The target is a predicted DNA-binding protein from Desulfobacula, or possibly one domain of it, and the binder is a nanobody of 119 residues.

Target sequence: MDTATFIKVSRKALGLTQDQLSPLINKKRYNISFYESGKTTPPGDVVLKIIQLRFPELCLSDTHSKSEDNPKTGKKQTESPKMLVA

Starting nanobody: QVQLVESGGGLVQAGGSLRLSCAASGSSFIFLNAGWYRQAPGKQRELVATIYGDGSTEYADSVKGRFTISRDNAKNTVYLQMNSLKPEDTAVYYCRHGLAYDGTYSSYWGQGTQVTVSS

The two are predicted to dock like this:
């Protein structure tokens, strides 16, 4: 699966329009359109943000299991390296 | 402002069934995905099932064919139907909702509910 297909499949799986995805990855809609058509190669941080949106467990388990709190208590987990897309 | 309320856990004999529920309170958010995770004593937390905004689902191999994740959009509630339960399914089950509010994505977690399967 190439990067253009991955971005489009991931966005559609999340149920998002390009406009809705735009603020979540801090890219304009036209950038997303170019990424999904293969006209422009997305930066690596864009691909990582999309991975974090679609597969959040991949970001939690590696960093979170080191020495930090687990989400055992069910409280907000602001210190977890979850999708910090701001 | 988003709170998750989990329910449906308990003690059940092997071969039995349970249905877990996880309701997200609040409004004005976009649903991206939700999942059920479990953690047995002495083991790492593992992803069990995921449901996405388009309704598609994914399952861990260990639960395929036995567990079904579903969502009621009107109630913002995600369910895990667990059939043919085995002792190795014993764990604390956590739900997670991935939600976007005002352009910001966040994960919200339930408190966890115990599922115990006796042989």
């Amino acid at each position: 699966m190439d990067t253009a297909t991955f971005i489009k499949v991931s966005r559609k799986a999340l149920g998002l329009t390009q406009d809705q995805l735009s603020p979540l990855i801090n890219k304009k809609r036209y950038n997303i359109s170019f990424y999904e058509s293969g006209k422009t190669t997305p930066p690596g941080d864009v691909v990582l943000k999309i991975i974090q949106l679609r597969f959040p467990e991949l970001c939690l388990s590696d960093t979170h299991s080191k020495s930090e709190d687990n989400p055992k208590t069910g409280k907000k987990q602001t210190e977890s390296p979850k999708m910090l897309v701001a | 402002q988003v709170q998750l309320v989990e329910s449906g856990g308990g003690l059940v004999q092997a071969g039995g069934s349970l249905r877990l529920s996880c309701a997200a309170s609040g409004s004005s958010f976009i649903f991206l995905n939700a999942g059920w995770y479990r953690q047995a004593p002495g083991k790492q937390r593992e992803l069990v099932a995921t449901i996405y905004g388009d309704g598609s689902t994914e399952y861990a191999d260990s639960v395929k064919g036995r567990f079904t994740i579903s969502r009621d959009n009107a109630k913002n509630t995600v369910y895990l139907q667990m059939n043919s339960l085995k002792p190795e399914d014993t764990a604390v089950y956590y739900c997670r909702h991935g939600l976007a509010y005002d352009g910001t994505y966040s994960s919200y977690w339930g408190q966890g509910t115990q599922v115990t399967v006796s042989s």

The site joins two largely helical stretches of the target, K12 to L24 and Q52 to E57, where leucines sit among polar side chains and accessible backbone. Numbering runs sequentially along each chain, with no antibody scheme. All structures and binding effects here are computed rather than measured, so they may be mistaken. Each variant is built on the best design so far, called the reference.

## G53R/D54N/E58D

In the binder's CDR2, G53 and D54 form backbone hydrogen bonds with target A13, while E58 grazes target R54 and F55. What is the expected affinity change for G53R/D54N/E58D? A large decrease. The nanobody can no longer be placed reliably, perhaps because arginine crowds a close approach between backbones.

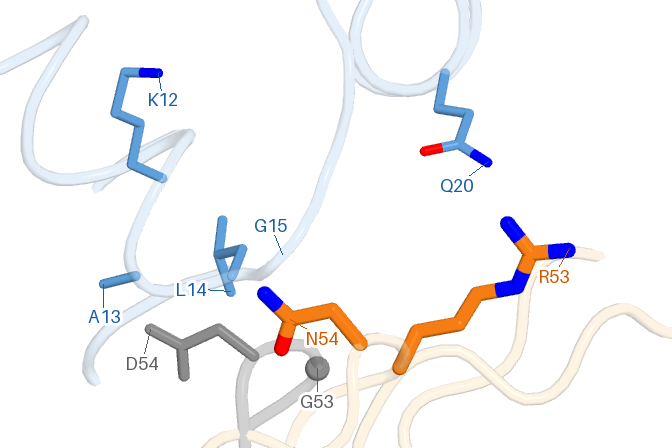
D54N and G53R beside target K12 to G15, with old side chains gray, new ones orange and target residues blue. Throughout, dashed lines are the polar contacts of just the one model drawn; the description keeps to bonds found in a majority of the models.

## G53W/T104S

Binder G53 bonds to target A13, and T104 in CDR3 brushes target L24. Should we expect G53W/T104S to leave binding intact, or change it? Change it, much for the worse. No convincing complex emerges. Bulky tryptophan seems a likelier cause than the modest change to serine.

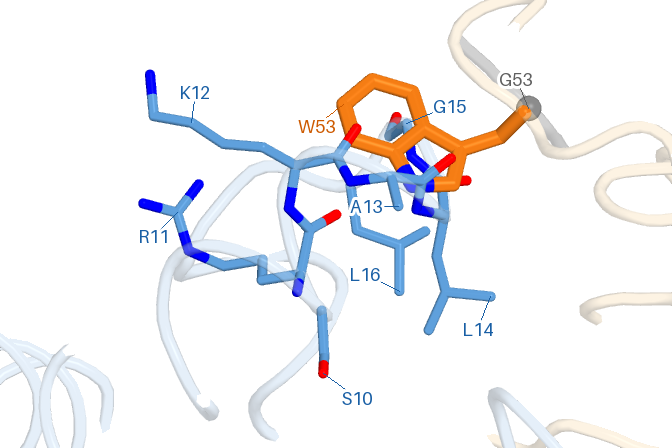
G53W laid onto the reference pose, near target S10 to L16.

## D54N/S106H

Binder D54 rests against target K12 and A13, while S106 in CDR3 has no lasting partner. Does D54N/S106H leave predicted binding intact? Yes, and it improves it, making this variant the reference. The pose shifts, N54 keeps the aspartate's contacts, and H106 just reaches target Q77. A neutral amide may suit the nearby backbone carbonyls better than an acid, though either mutation could be responsible.

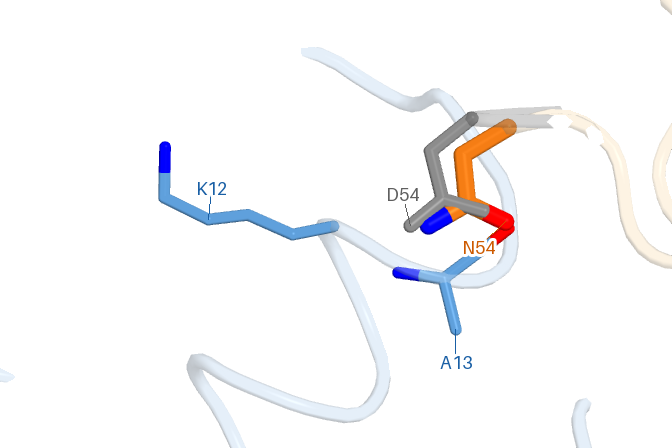
D54N beside target K12 and A13.

## N33Y/G53I

Binder N33, in CDR1, hydrogen bonds to the target backbone at L53, as G53 does at A13. Does N33Y/G53I reduce the binder's modelled hold? Yes, sharply, and its position becomes uncertain. Both replacements add bulk where short-range bonds probably leave little room.

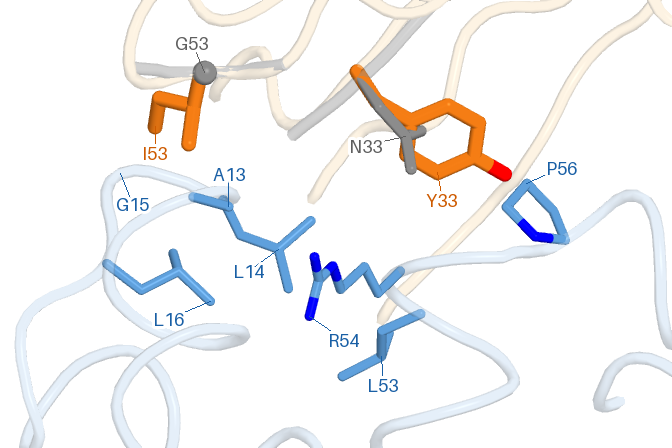
N33Y and G53I laid onto the reference pose, near target A13, L14 and L53.

## G53R/N54V/E58Y

Binder G53 and N54 hold the backbone of target A13, and E58 skims target R54 and F55. Up, down, or flat: predicted binding after G53R/N54V/E58Y? Far down, with no dependable pose. Losing flexible glycine and adding branched valine may distort the CDR2 turn.

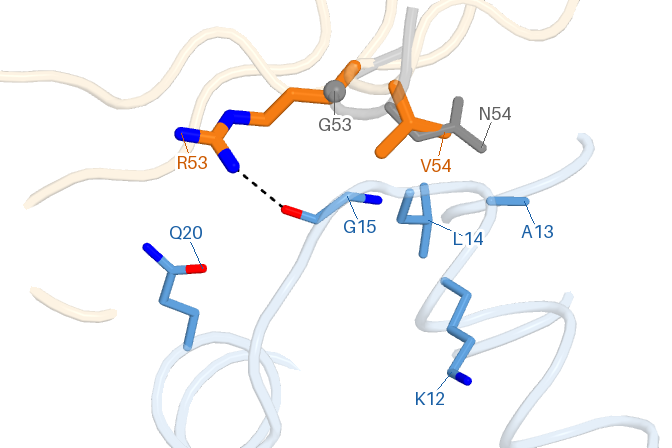
N54V and G53R beside target K12 to G15.

## Y52V/Y108Q

Binder Y52, in CDR2, lies against target A13 and R54 and hydrogen bonds to the latter's backbone. Y108 in CDR3 has no regular contact. What would we expect Y52V/Y108Q to do to binding strength? Probably weaken it greatly. The complex is left undefined, plausibly because valine has neither tyrosine's reach nor its hydroxyl.

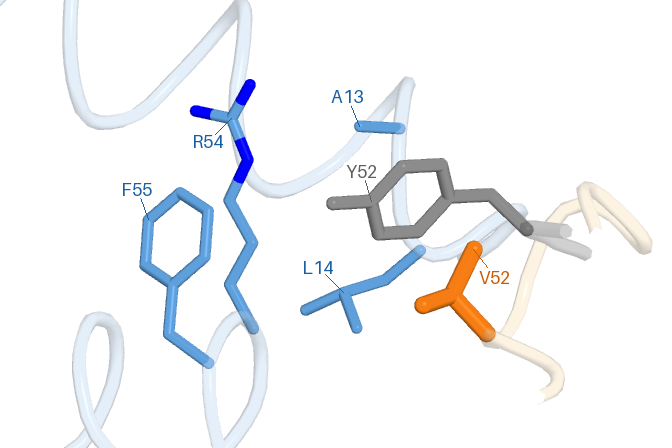
Y52V near target A13, L14, R54 and F55.

## Y52D/N54R/Y105F/Y108R

Binder Y52 and N54 meet target A13, while in CDR3, Y105 leans on target L53 and Y108 lacks a steady partner. How is affinity expected to change with Y52D/N54R/Y105F/Y108R? It falls steeply. No reliable arrangement appears. Trading the ring at 52 for a short acid could remove packing and bury charge, but the other mutations may contribute.

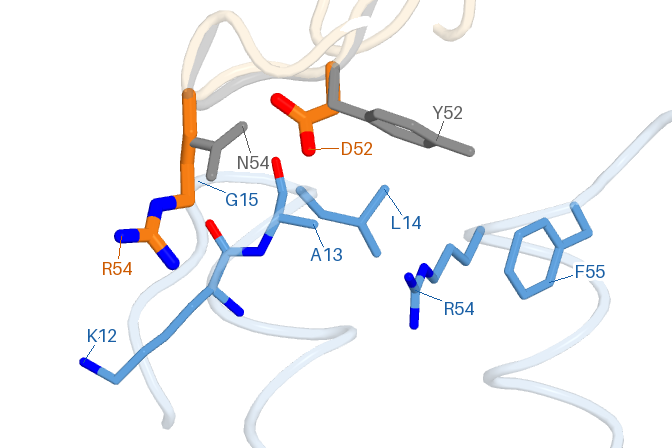
N54R and Y52D laid onto the reference pose, near target K12, A13 and R54.

## N33F/R96K

Binder N33 bonds to the backbone of target L53, and R96 in CDR3 sits against target P56. Should we expect N33F/R96K to preserve binding or alter it? Alter it, greatly for the worse, leaving the pose unresolved. Phenylalanine cannot supply the amide's hydrogen bond, and lysine may cover proline less well than arginine's flat tip.

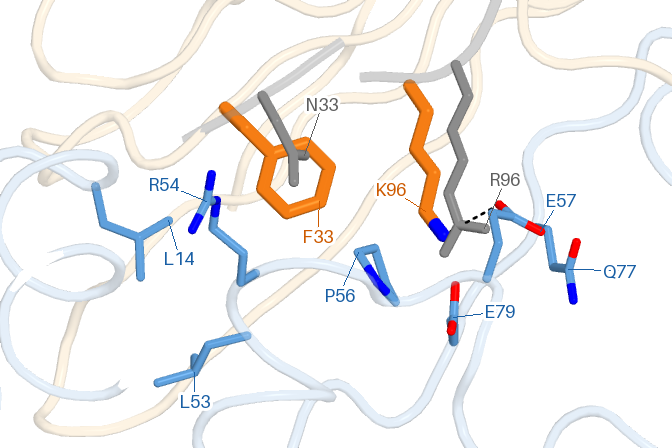
N33F and R96K near target L53, R54, P56 and E57.

## F29G/L32I/Y52L/G53R

In CDR1, F29 has no stable contact and L32 touches target L16. In CDR2, Y52 spans target A13 and R54, and G53 bonds to A13. Does F29G/L32I/Y52L/G53R leave modelled binding intact? No, it badly impairs it.

In a shifted pose, I32 adds target L53, and R53 lies along target L14 to L16, bonding to the G15 backbone. But position 53 loses its A13 bond, L52 lets go of target R54, and other contacts reshuffle. The new contacts apparently cannot replace the old ones.

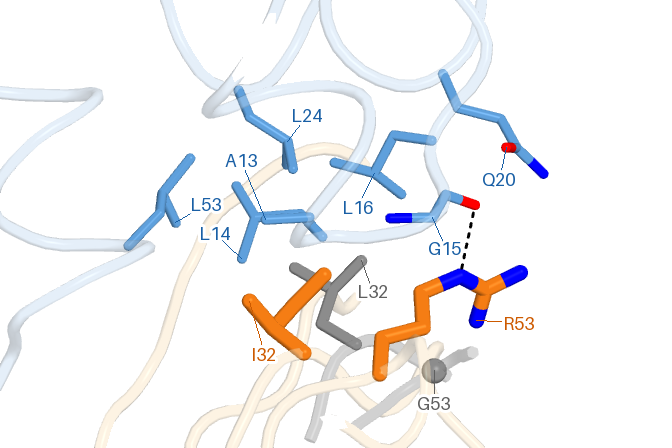
G53R and L32I near target A13 to L16 and L53.

## L32S/N33D/R96K/Y101W

Binder L32, N33 and R96 meet target L16, L53 and P56 respectively, while Y101 in CDR3 has no consistent partner. Is L32S/N33D/R96K/Y101W predicted to loosen the hold? Yes, severely, and no clear pose remains. Serine gives up hydrophobic surface, and aspartate cannot donate a hydrogen bond as asparagine does, so both are suspects.

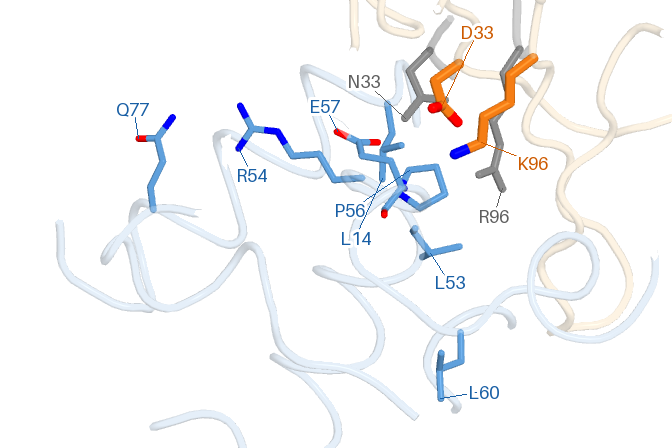
N33D and R96K near target L53, R54, P56 and E57.

## N33I/G103I/H106D

Binder N33 bonds to target L53. In CDR3, G103 skims target P23 and L24, and H106 grazes Q77. Does computed binding go up, go down or stay flat after N33I/G103I/H106D? It goes far down. The placement is unreliable, possibly because isoleucine at 33 has no polar group to offer the target backbone.

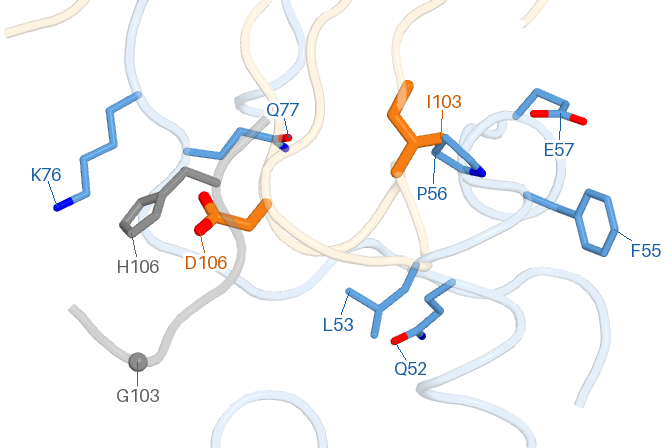
H106D and G103I laid onto the reference pose, with target Q52, L53 and Q77.

## L32G/G103M/T104Y/Y105V

Binder L32 and Y105 cover target L16 and L53, while G103 and T104 lightly touch L24. What should L32G/G103M/T104Y/Y105V do to predicted binding strength? Weaken it considerably. No trustworthy complex forms in the prediction. Shrinking positions 32 and 105 probably uncovers the target's leucines, and the added bulk may reshape CDR3.

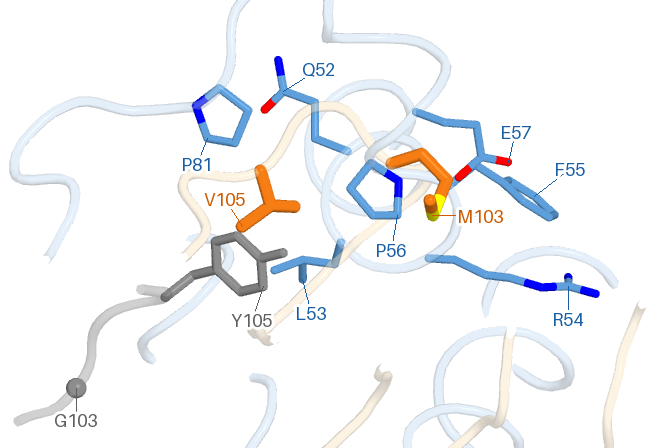
Y105V and G103M laid onto the reference pose, with target Q52 to E57.

## L32I/R96T

Binder L32 contacts target L16, and R96 contacts target P56. What affinity change is expected from L32I/R96T? A large drop, with the binding position in doubt. Threonine is probably too short to reach the proline, although isoleucine's different branching could matter too.

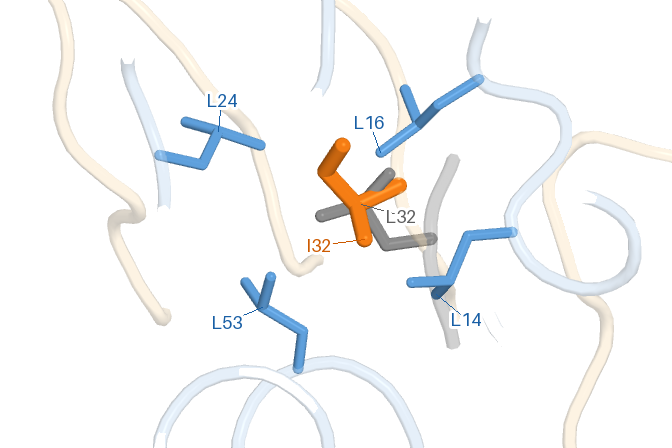
L32I among target L14, L16, L24 and L53.

## I30N/L32D/N54I/E58Q

In CDR1, I30 and L32 meet target Q20 and L16. In CDR2, N54 holds target K12 and A13, and E58 brushes R54 and F55. Should we expect I30N/L32D/N54I/E58Q to change binding? Yes, much for the worse. The pose is undetermined, and placing an acid against the target's leucine is one likely cost.

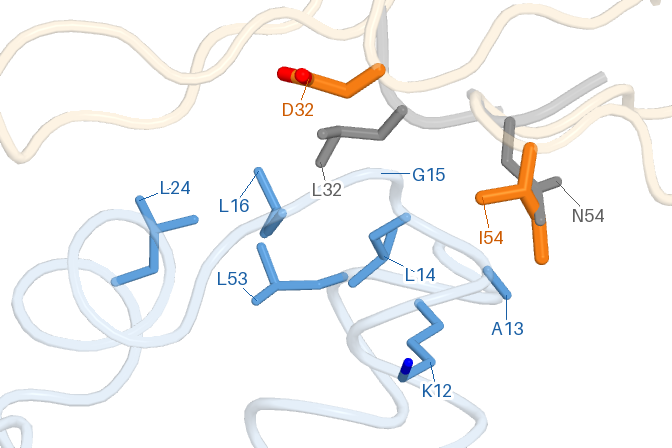
N54I and L32D near target K12, A13, L16 and L24.

## Y52M/N54F/A100Y

Binder Y52 and N54 bond to the target backbone at R54 and A13, and A100 in CDR3 touches target L24. Does Y52M/N54F/A100Y leave computed binding intact? No, it impairs it heavily, with no credible pose. Methionine lacks the tyrosine hydroxyl, and the new rings may not fit where smaller residues sit.

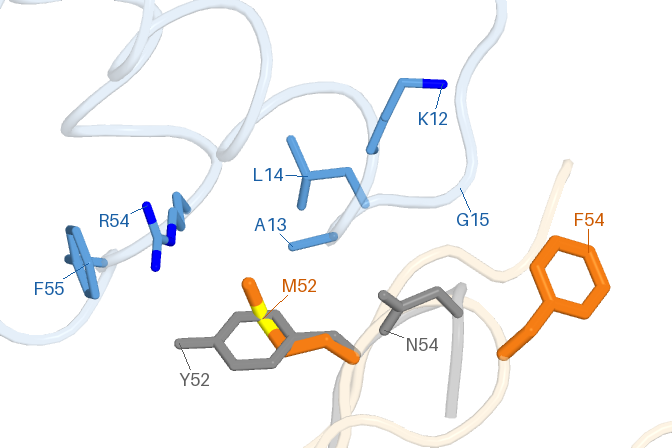
N54F and Y52M laid onto the reference pose, near target K12, A13 and R54.

## L32I/Y52L/D102Y/G103Y

Binder L32 touches target L16, and Y52 bonds to target R54. In CDR3, D102 has no lasting contact and G103 grazes target P23 and L24. Does L32I/Y52L/D102Y/G103Y reduce the predicted hold? Yes, greatly.

The pose moves, I32 adds target L53, and Y103 settles on target P23. L52 still touches target A13 and R54 but makes no hydrogen bond, suggesting that hydrophobic contact alone is insufficient there.

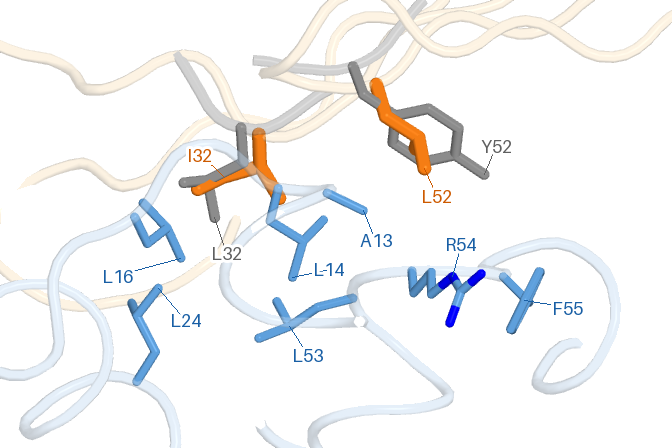
Y52L and L32I near target A13, L16, L53 and R54.

## S28D/I30R/G98L/S107L

Binder I30 rests on target Q20 and S107 skims target Q77, while S28 in CDR1 and G98 in CDR3 have no regular partners. Up, down, or flat: modelled binding after S28D/I30R/G98L/S107L? Up, and this becomes the reference.

L98 now lies against target L53, R30 keeps Q20, L107 brushes P56 and T78, and D28 remains unengaged. As the pose shifts, binder L32 reaches target L24, N54 bonds to the K12 backbone, and Y105 bonds to Q52. Burying leucine against leucine is an attractive explanation, though no variant isolates it.

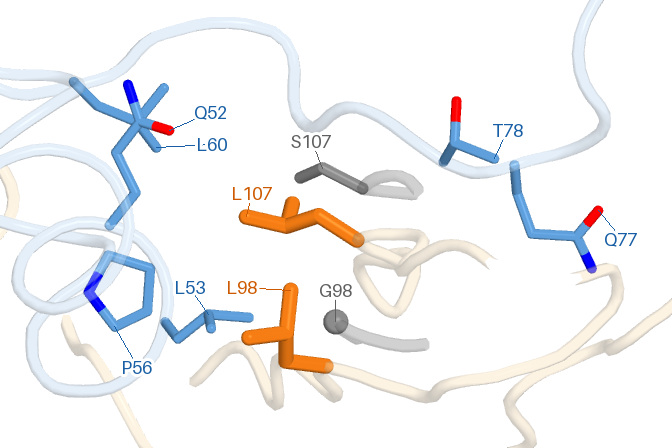
S107L and G98L near target L53, P56, Q77 and T78.

## N33H/Y105N/Y108H

Binder N33 bonds to target L53, Y105 covers that leucine and bonds to Q52, and Y108 grazes Q77. What would we expect N33H/Y105N/Y108H to do to binding? Probably weaken it a great deal.

H33 keeps the backbone bond and adds contact with target R54 and P56, while N105 keeps L53 but loses Q52. The shifted pose also separates binder L32 from target L24 and Y37 from E57, and breaks N54's bond to K12. A larger residue at 33 or a shorter one at 105 may unseat the wider interface.

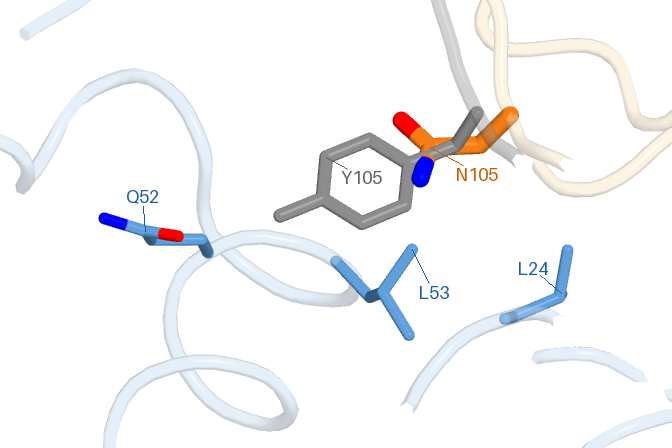
Y105N near target L24, Q52 and L53.

## A34S/E58D/L107S

Binder A34, in CDR1, has no steady partner. E58 skims target R54 and F55, and L107 skims P56 and T78. What is the expected affinity change for A34S/E58D/L107S? An increase, so these mutations are kept.

Neither S34 nor D58 engages the target consistently, and the restored S107 only brushes T78. Binder N33 gains a bond to the target R54 backbone, while R30 leaves Q20 and Y105 loses its Q52 bond. The mutated residues' own contacts do not explain the gain, which may be indirect.

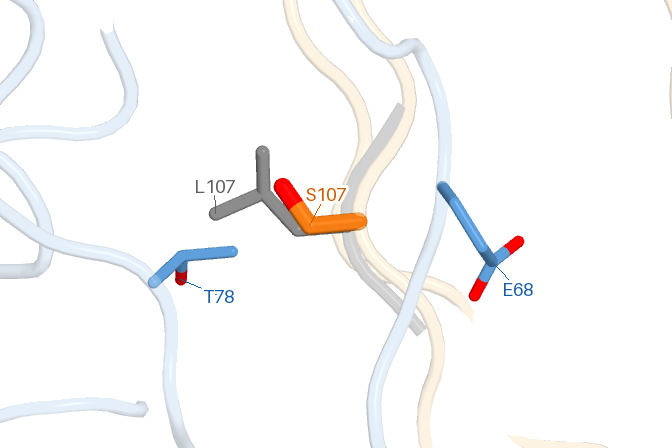
L107S near target E68 and T78, with the previous binder laid onto the new pose.

## What this target wants

The best design overall carries S28D/I30R/A34S/D54N/E58D/G98L/S106H. It is predicted to bind far better than the starting nanobody, with a confidently modelled interface.

Final nanobody: QVQLVESGGGLVQAGGSLRLSCAASGSDFRFLNSGWYRQAPGKQRELVATIYGNGSTDYADSVKGRFTISRDNAKNTVYLQMNSLKPEDTAVYYCRHLLAYDGTYHSYWGQGTQVTVSS

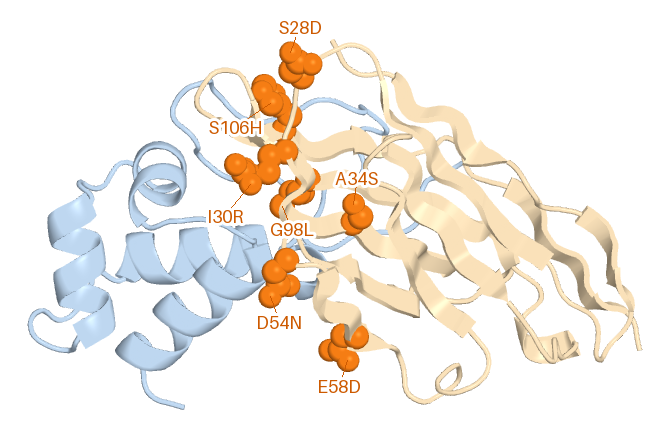
The whole final complex, with the target pale blue, the binder pale orange and side chains that differ from the start as orange spheres.

The predictions favor a binder that hydrogen bonds to the target's backbone on both sides of the site. On one side, that means glycine at binder position 53 and a small polar residue, preferably asparagine, at 54, fitted against target K12 and A13. On the other, binder N33 offers a compact amide to target L53 and R54, while Y52 bridges the two sides with its ring and bonds to R54.

Around those bonds, they favor hydrophobic cover for the target's leucines: binder L32 on L16 and L24, and binder L98 and Y105 on L53. Binder R96 supplies a long side chain against target P56. Framework Y37 and L47 meet target E57, though neither is varied here.

The predictions argue against adding a side chain at 53, replacing N33, Y52 or R96, and making position 32 tiny or polar. These mutations always come with others, so their individual costs remain inferences. The variants that improve predicted binding all preserve this core and make their changes around it.